Designing a minibinder against RNA polymerase sigma-70

The site on this target, RNA polymerase subunit sigma-70 from Spongiibacteraceae, is a mostly helical surface where aliphatic and aromatic side chains lie among charged ones. A binder has to cover the greasy parts without burying the neighbouring polar groups unpaired. Nothing here has been made or assayed: structures and binding effects alike are computed.

Target sequence, possibly a single domain: MGFSVQLSDFELMRRVADGDQQAFSTLLDRHSKMVLNLSYRIVLSRDDAEDLCQEVFERLWTQAPTWRDDAKLTTWLHRVTSNLALNYSQRVQQRHVLDDGLVEFIVDSAVSDEPVNEDENTAVLDALKALPDSQRAVMAFRFYQDTSVKDIAKIMGLSAKAVESLIGRAKQQLKARLGGRE

Starting binder, 93 residues: DDDDDDEYFDALIRRGAILLAIILNYLRATEEERRTGLLLLNELDGYSYYYNTREGVLYVRPASDDSEEALRRITLTEYSAAIRRYYREERAR

Co-folded model of the target and the binder:
């Protein structure tokens, strides 16, 4: 009944390589929410994120025959997802449409731990929305998931120095929008 | 230099990243989630995390239990910590 009864990602990938559609469905059920949510945080478009998620799993199916157990599948999924999402975002400069009324509602809600955070919540949300997509992706990895610079570099196919530069530029932009408050 | 300012901004950025994720999940909410007001945000380590759009409050319950009685309120700080812990453990094993 515990986790050891479930097949590992590696064992499932071996079965997928043999054409086992049930094993593929299991991998989909296990990982699709993470892939979809990551896509969505980068492209800010529901339909596009769903299309990207489908393409990620099509690539997973194709990758299975050559999959080796020298890296975690989730690392590969993060890398493929971010690369597809960023490539899409760069080719199609869609206006990211977030309902201002919804933003204000969530900012005004009782989600925050602290007494008066409405102005800060609005400011940081506006700043994050204004970031270029690659900077927003790096900020999501670094601050939402707590992924190290080394691992972000590996996921995004960048040098560690380039990742540090993206983080630094993003933080500088955020501080400028929030500057002087404290 | 003063690391307290950097720690403050890092915490603010983490809070903003979570808030943005909630907004994005709300935009892709299913018709059922819109009707009930209980928006599934994530499933981490056998727990399901929700945003109640009518109250503006976060909830958690075991993923295996779909009863409303199992819902427990959590703070944004607790949710952020759960997300970061999940991904740290994924990287470790």
């Amino acid at each position: 009944m515990g986790f050891s009864v479930q097949l590992s990602d590696f064992e499932l990938m071996r079965r997928v390589a043999d054409g086992d559609q049930q094993a593929f469905s299991t991998l989909l059920d296990r990982h699709s929410k993470m892939v979809l949510n990551l896509s969505y945080r980068i492209v800010l478009s529901r339909d596009d994120a769903e299309d990207l998620c489908q393409e990620v799993f099509e690539r997973l199916w194709t990758q299975a025959p050559t999959w080796r157990d020298d890296a975690k599948l989730t690392t590969w999924l993060h890398r493929v997802t971010s690369n597809l999402a960023l490539n899409y975002s760069q080719r199609v400069q869609q206006r990211h449409v977030l309902d201002d009324g919804l933003v204000e509602f969530i900012v005004d809600s009782a989600v925050s731990d602290e007494p008066v955070n409405e102005d800060e919540n609005t400011a940081v949300l506006d700043a994050l929305k204004a970031l270029p997509d690659s900077q927003r992706a790096v900020m999501a990895f670094r601050f939402y998931q707590d992924t190290s610079v080394k691992d972000i570099a590996k996921i995004m196919g960048l040098s560690a120095k380039a990742v540090e530069s993206l983080i630094g530029r993003a933080k500088q932009q955020l501080k400028a929008r929030l500057g002087g408050r404290e | 230099d003063d690391d307290d300012d950097d720690e403050y901004f890092d915490a603010l950025i983490r809070r903003g990243a979570i808030l943005l994720a909630i907004i994005l999940n709300y935009l892709r909410a299913t018709e059922e989630e819109r009707r009930t007001g209980l928006l599934l945000l994530n499933e981490l380590d056998g727990y399901s995390y929700y945003y109640n759009t009518r109250e503006g409050v976060l909830y958690v319950r075991p993923a295996s239990d779909d009863s409303e009685e199992a819902l427990r309120r959590i703070t944004l700080t607790e949710y952020s910590a759960a997300i970061r812990r999940y991904y740290r453990e994924e990287r470790a094993r």

The binder's first helix supplies most of the interface, running from around target K175 past F143 and L125 to Y40. Its third helix lies against target Y144, Q145 and D146. Each mutant is built on and compared with the reference, the best design so far, which at first is the starting binder.

1. I13R/L76I/R84N. Binder I13, in the first helix, sits among target M139, F143, K171 and L174; in the third helix, L76 touches target V111 and R84 touches target D146. Predicted affinity decreases sharply. The mutant has no reliable pose from which to read contacts. A charge in the largely nonpolar surroundings of position 13 is the likeliest cause, though the other changes may contribute.

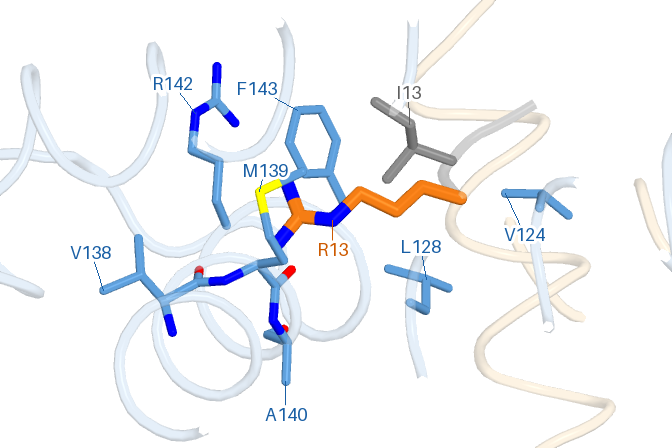
I13R laid onto the reference pose near target M139 and F143, with the old side chain gray, the new one orange and target residues blue. Only one of the repeated predictions is pictured each time, with dashes for its possible hydrogen bonds; a bond that most other predictions lack is treated as absent in the text.

2. E90D. Near the end of the binder's third helix, E90 makes a backbone hydrogen bond with target K72. Predicted binding is weaker. D90 holds no stable contact, and binder R93 also loses its bond to target K72. Aspartate suits helices less well than glutamate and may loosen this end, although that does not readily explain the contacts that shift farther away.

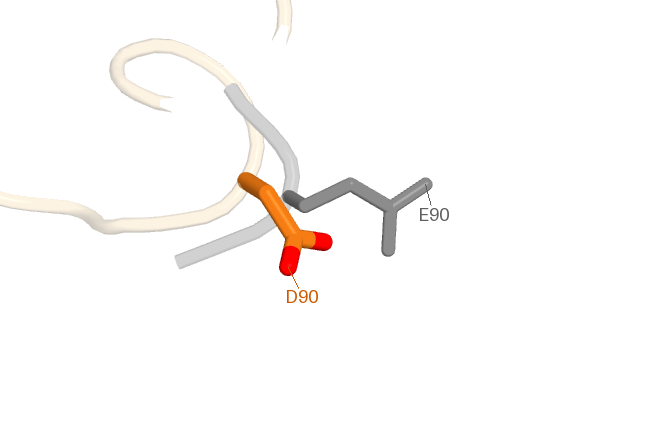
E90D, with the old binder laid onto the new pose and no target residue near enough to draw.

3. L12H/T53I/R93E. Binder L12 rests against target E120, V124 and L178, loop residue T53 grazes target F105, and the terminal R93 has a backbone hydrogen bond to target K72. This combination is expected to hurt badly. The binder can no longer be placed with confidence. Histidine may be too polar for its aliphatic neighbours, but its effect is not isolated.

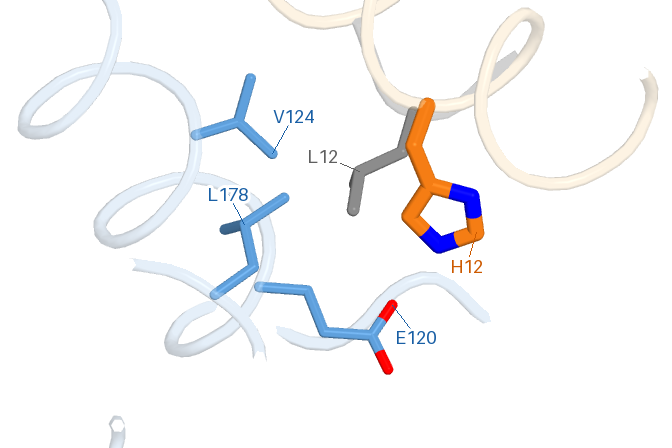
L12H beside target E120, V124 and L178.

4. L12E/L19K. Both leucines are on the binder's first helix, L12 against target E120, V124 and L178, and L19 against target N121 and L125. Predicted binding is reduced. E12 only brushes target N121 and V124, while K19 hydrogen-bonds to N121 but leaves L125. The new bond probably fails to repay the lost nonpolar packing.

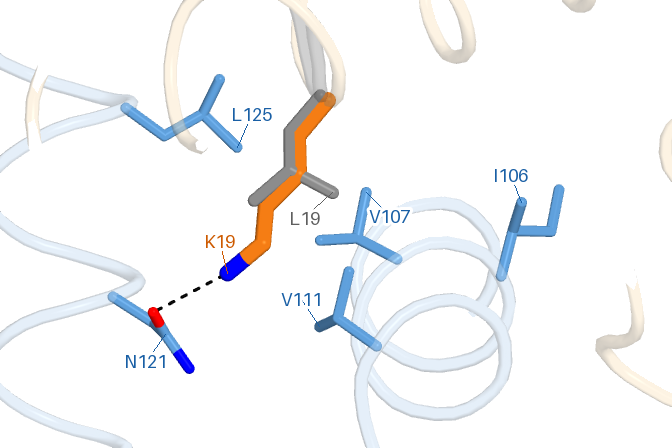
L19K with target I106, N121 and L125.

5. F9Y/I13N/L19N. Along the same helix, binder F9 meets target K175 and L178, I13 sits by target M139, F143, K171 and L174, and L19 covers target N121 and L125. Predicted binding is far weaker, and no dependable pose emerges. Every change adds polarity, which plausibly makes this face costlier to bury.

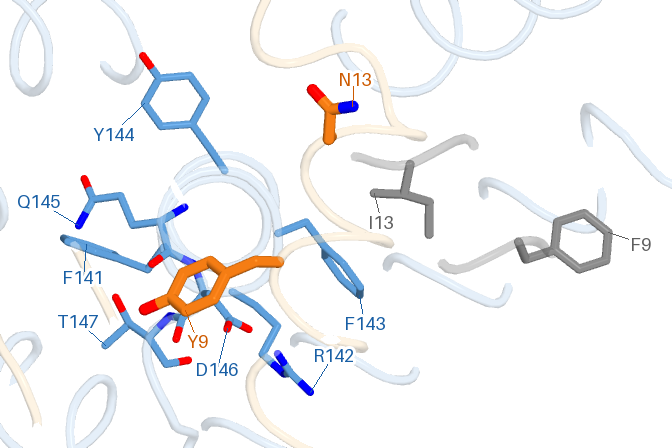
I13N and F9Y laid onto the reference pose, with target F141, F143 and Y144.

6. L19F/L20R. These adjacent binder leucines both touch target L125, and L19 also reaches target N121. Predicted affinity decreases steeply. With the binding mode uncertain, the cause can only be guessed: the ring may crowd position 19, or arginine may bring a charge against a nonpolar patch.

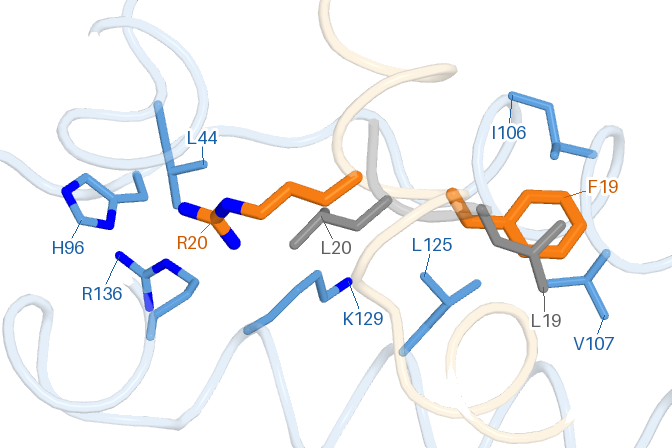
L19F and L20R laid onto the reference pose, near target L44, I106, L125 and K129.

7. I23V/N42K/R84K. Binder I23 contacts target V103, I106 and L125; N42, on the first strand, hydrogen-bonds to target Y144; and R84 leans on target D146. Predicted binding is greatly reduced. V23 now touches target L98 and I106, K42 lies against Y144 without the hydrogen bond, and K84 scarcely reaches D146. Several losses seem to add up, despite a new salt bridge from binder R14 to target D146.

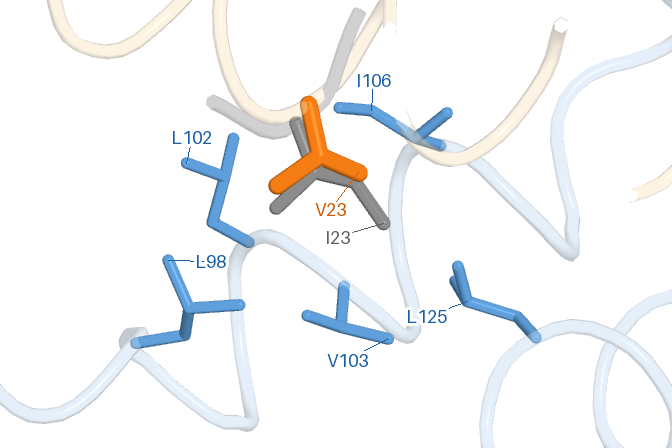
I23V among target L98, V103, I106 and L125.

8. L19W/R34G/L76M. Binder L19 lies on target N121 and L125, R34 in the second helix is near the like-charged target R46, and L76 touches target V111. The changes are expected to hurt severely, and the model finds no convincing placement. Any relief of repulsion may be outweighed by tryptophan's bulk or by glycine destabilizing the helix.

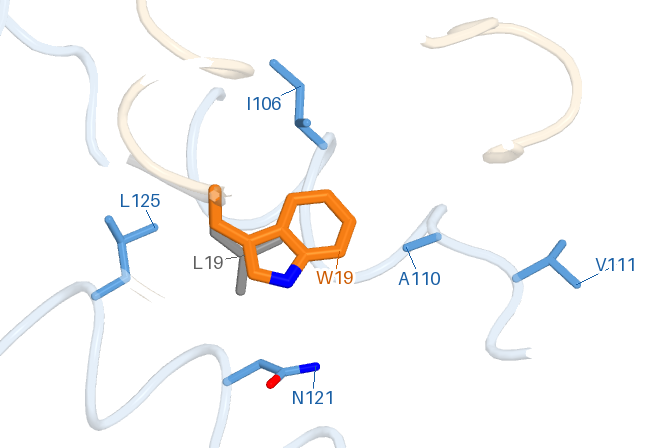
L19W with target I106, V111, N121 and L125.

9. L24F/Y51F. Late in the first helix, binder L24 touches target Y40, R41, L44 and L98, with a backbone hydrogen bond to Y40. Binder Y51, on the second strand, hydrogen-bonds to target S109. Predicted affinity increases, and this mutant becomes the reference. F24 settles against target L36, N37, Y40, R46 and A49, and binder N25 gains hydrogen bonds to target K33 and N37. F51 only skims target S109 and A110. The ring's new seat at position 24 is the more plausible source of the gain, though neither change is tested alone.

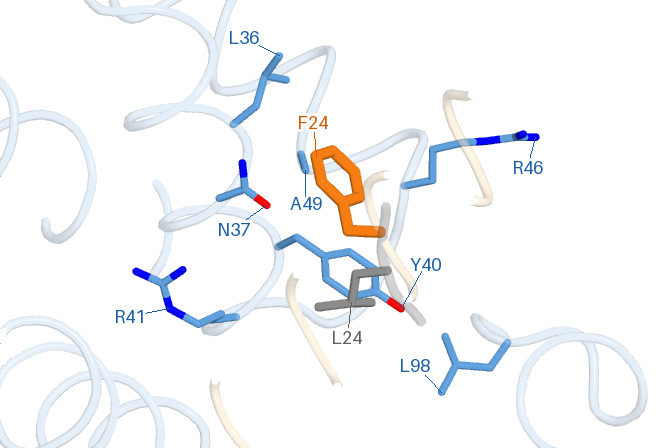
L24F amid target L36, N37, Y40, R46 and A49.

10. A17Y/L20Y/N25D. In the binder's first helix, A17 touches target Y144, L20 now contacts target L44, L125 and L128, and N25 bonds to target K33 and N37. Predicted binding is stronger, so all three changes are carried forward. Y17 reaches among target R41, L128, R136, M139, A140 and Y144, hydrogen-bonding to the backbone of R136 and A140. Y20 keeps the leucine's partners, adds target Y40 and bonds to the backbone of L125. D25 forms a salt bridge with target K33. Tyrosine probably suits these sites because its ring covers nonpolar surface while its hydroxyl can pair with the main chain, but the credit cannot be divided among the changes.

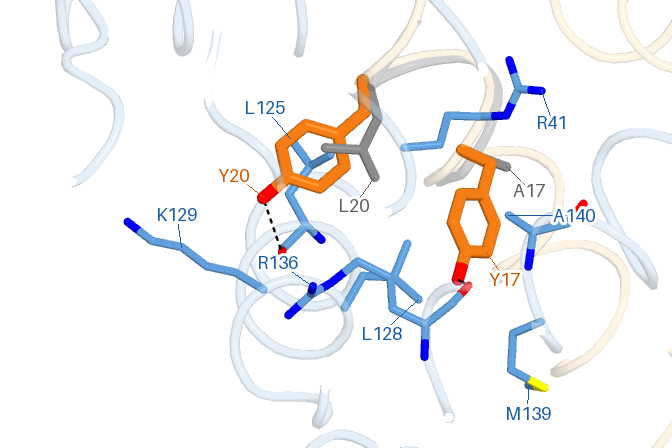
L20Y and A17Y with target L125, L128, R136, M139 and A140.

11. R15Y/T77I/R84L. Binder R15 now rests on target V116, while in the third helix T77 grazes target E114 and R84 lies against target D146. Predicted affinity decreases. Y15 and L84 keep the same partners, and I77 gains packing and a backbone hydrogen bond with E114. These contacts do not explain the result well, though elsewhere binder L41 and R91 lose hydrogen bonds to target K33 and Q145, respectively.

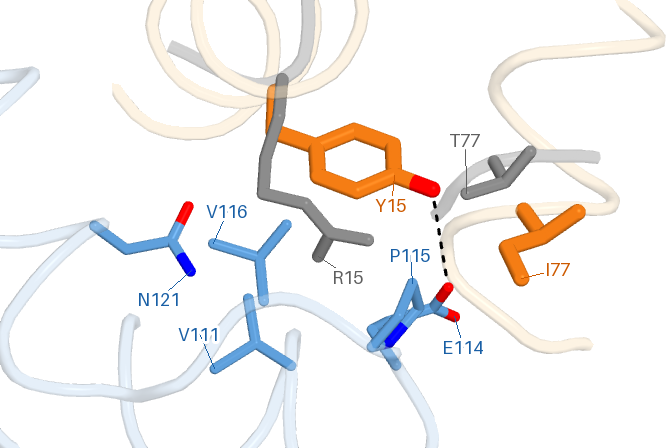
R15Y and T77I near target E114, P115 and V116.

12. D10L/R15H/R28Y. Binder D10 touches target F143 and forms a salt bridge with target K171, R15 contacts target V116, and R28 lightly meets target L36, R46 and E50. The set is expected to hurt. Y28 lies against R46 and E50 and hydrogen-bonds to the latter, but L10 lacks the salt bridge and H15 has no lasting partner. Binder I13 also comes away from target M139 and F143, so losses early in the helix probably outweigh the new contacts at its far end.

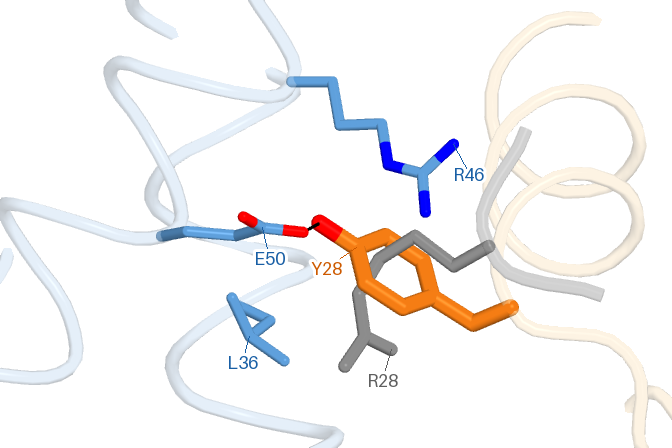
R28Y beside target L36, R46 and E50.

13. Y20R/T77A. Binder Y20 sits among target Y40, L44, L125 and L128 and bonds to the L125 backbone, whereas T77 hardly reaches target E114. Predicted binding is much weaker, with no trustworthy pose. Because T77 contacts so little, the likelier cause is a charge replacing the well-packed ring, which agrees with mutant 6.

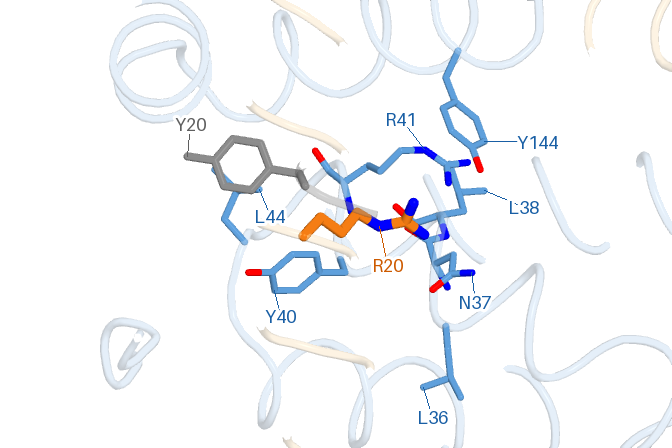
Y20R laid onto the reference pose, with target Y40, R41 and L44.

14. Y20V/R73K/I83M. Binder Y20 occupies that same site between target Y40, L44, L125 and L128, loop residue R73 forms a salt bridge with target D113, and I83 touches target Y144. Predicted affinity decreases substantially. V20 contacts only target Y40 and R41, K73 loses the salt bridge, and M83 stays on Y144. Position 20 appears to need reach as well as nonpolar character, although the lost ion pair may share the blame.

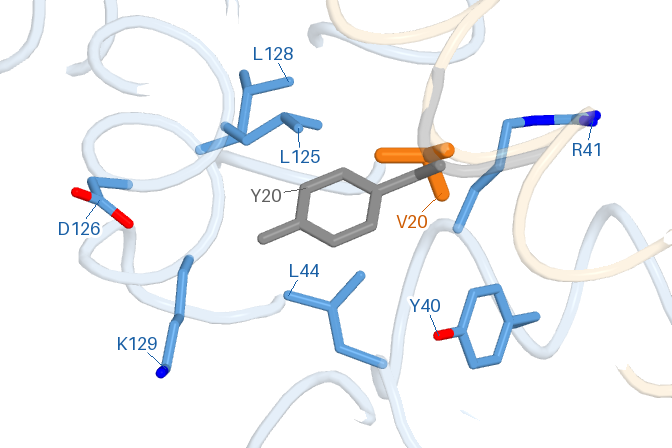
Y20V among target Y40, R41, L44, L125 and L128.

15. A21T. In the reference, binder A21 of the first helix touches target Y144. Predicted binding is improved, and the change is kept. T21 lies against target N37 and hydrogen-bonds to target R41. Elsewhere, binder R28 bonds to target N37 and binder R91 pairs with target D151. As the only change, threonine earns the credit, probably because it offers a hydroxyl to polar neighbours while adding little bulk.

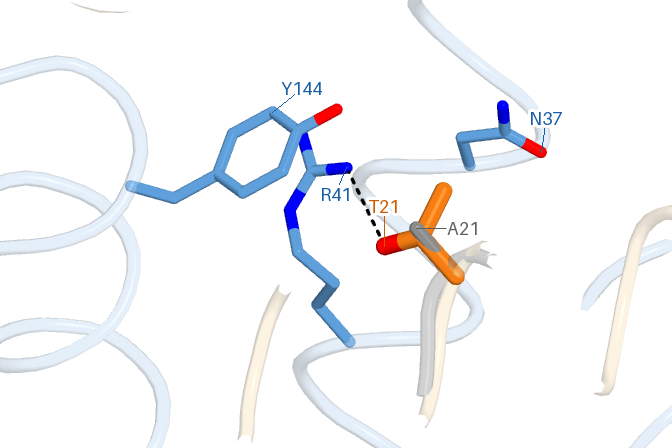
A21T with target N37, R41 and Y144.

The best design is mutant 15, which carries A17Y/L20Y/A21T/F24 in place of L24, together with N25D/Y51F. Its predicted binding is far stronger than the starting binder's, and its interface is modelled with confidence.

Final sequence: DDDDDDEYFDALIRRGYILYTIIFDYLRATEEERRTGLLLLNELDGYSYYFNTREGVLYVRPASDDSEEALRRITLTEYSAAIRRYYREERAR

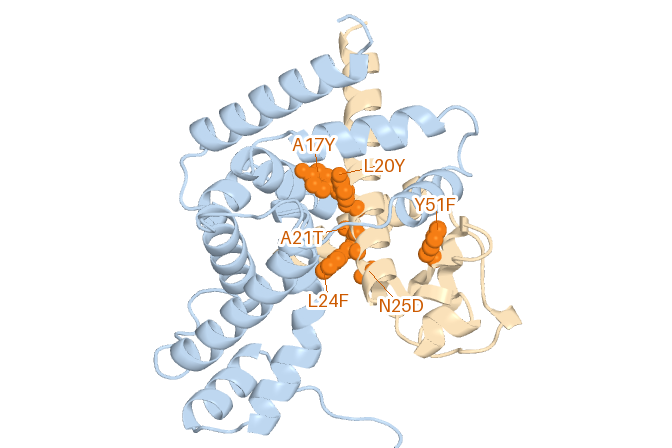
The whole final complex, with the target pale blue, the binder pale orange and the side chains that differ from the start as orange spheres.

The predictions favor a binder whose first helix carries the interface. Early in that helix, they favor keeping nonpolar F9, L12 and I13 against target V124, M139, F143, L174 and L178, with binder D10 paired to target K171. Farther along, they favor tyrosines at 17 and 20 that both pack and hydrogen-bond to the target backbone, threonine at 21 for target R41, phenylalanine at 24 by target L36 and Y40, and an acid at 25 near target K33. Of these, only the threonine is assessed on its own.

The changes to avoid, judging mostly from combined mutants, are polar or charged residues at binder positions 12 and 13, and arginine or a short side chain at 20. Leucine remains the safest choice at 19, where every polar or aromatic replacement belongs to a mutant with weaker predicted binding. At the rim, the predictions favor keeping binder R84 beside target D146, and glutamate over aspartate at binder position 90, beside target K72.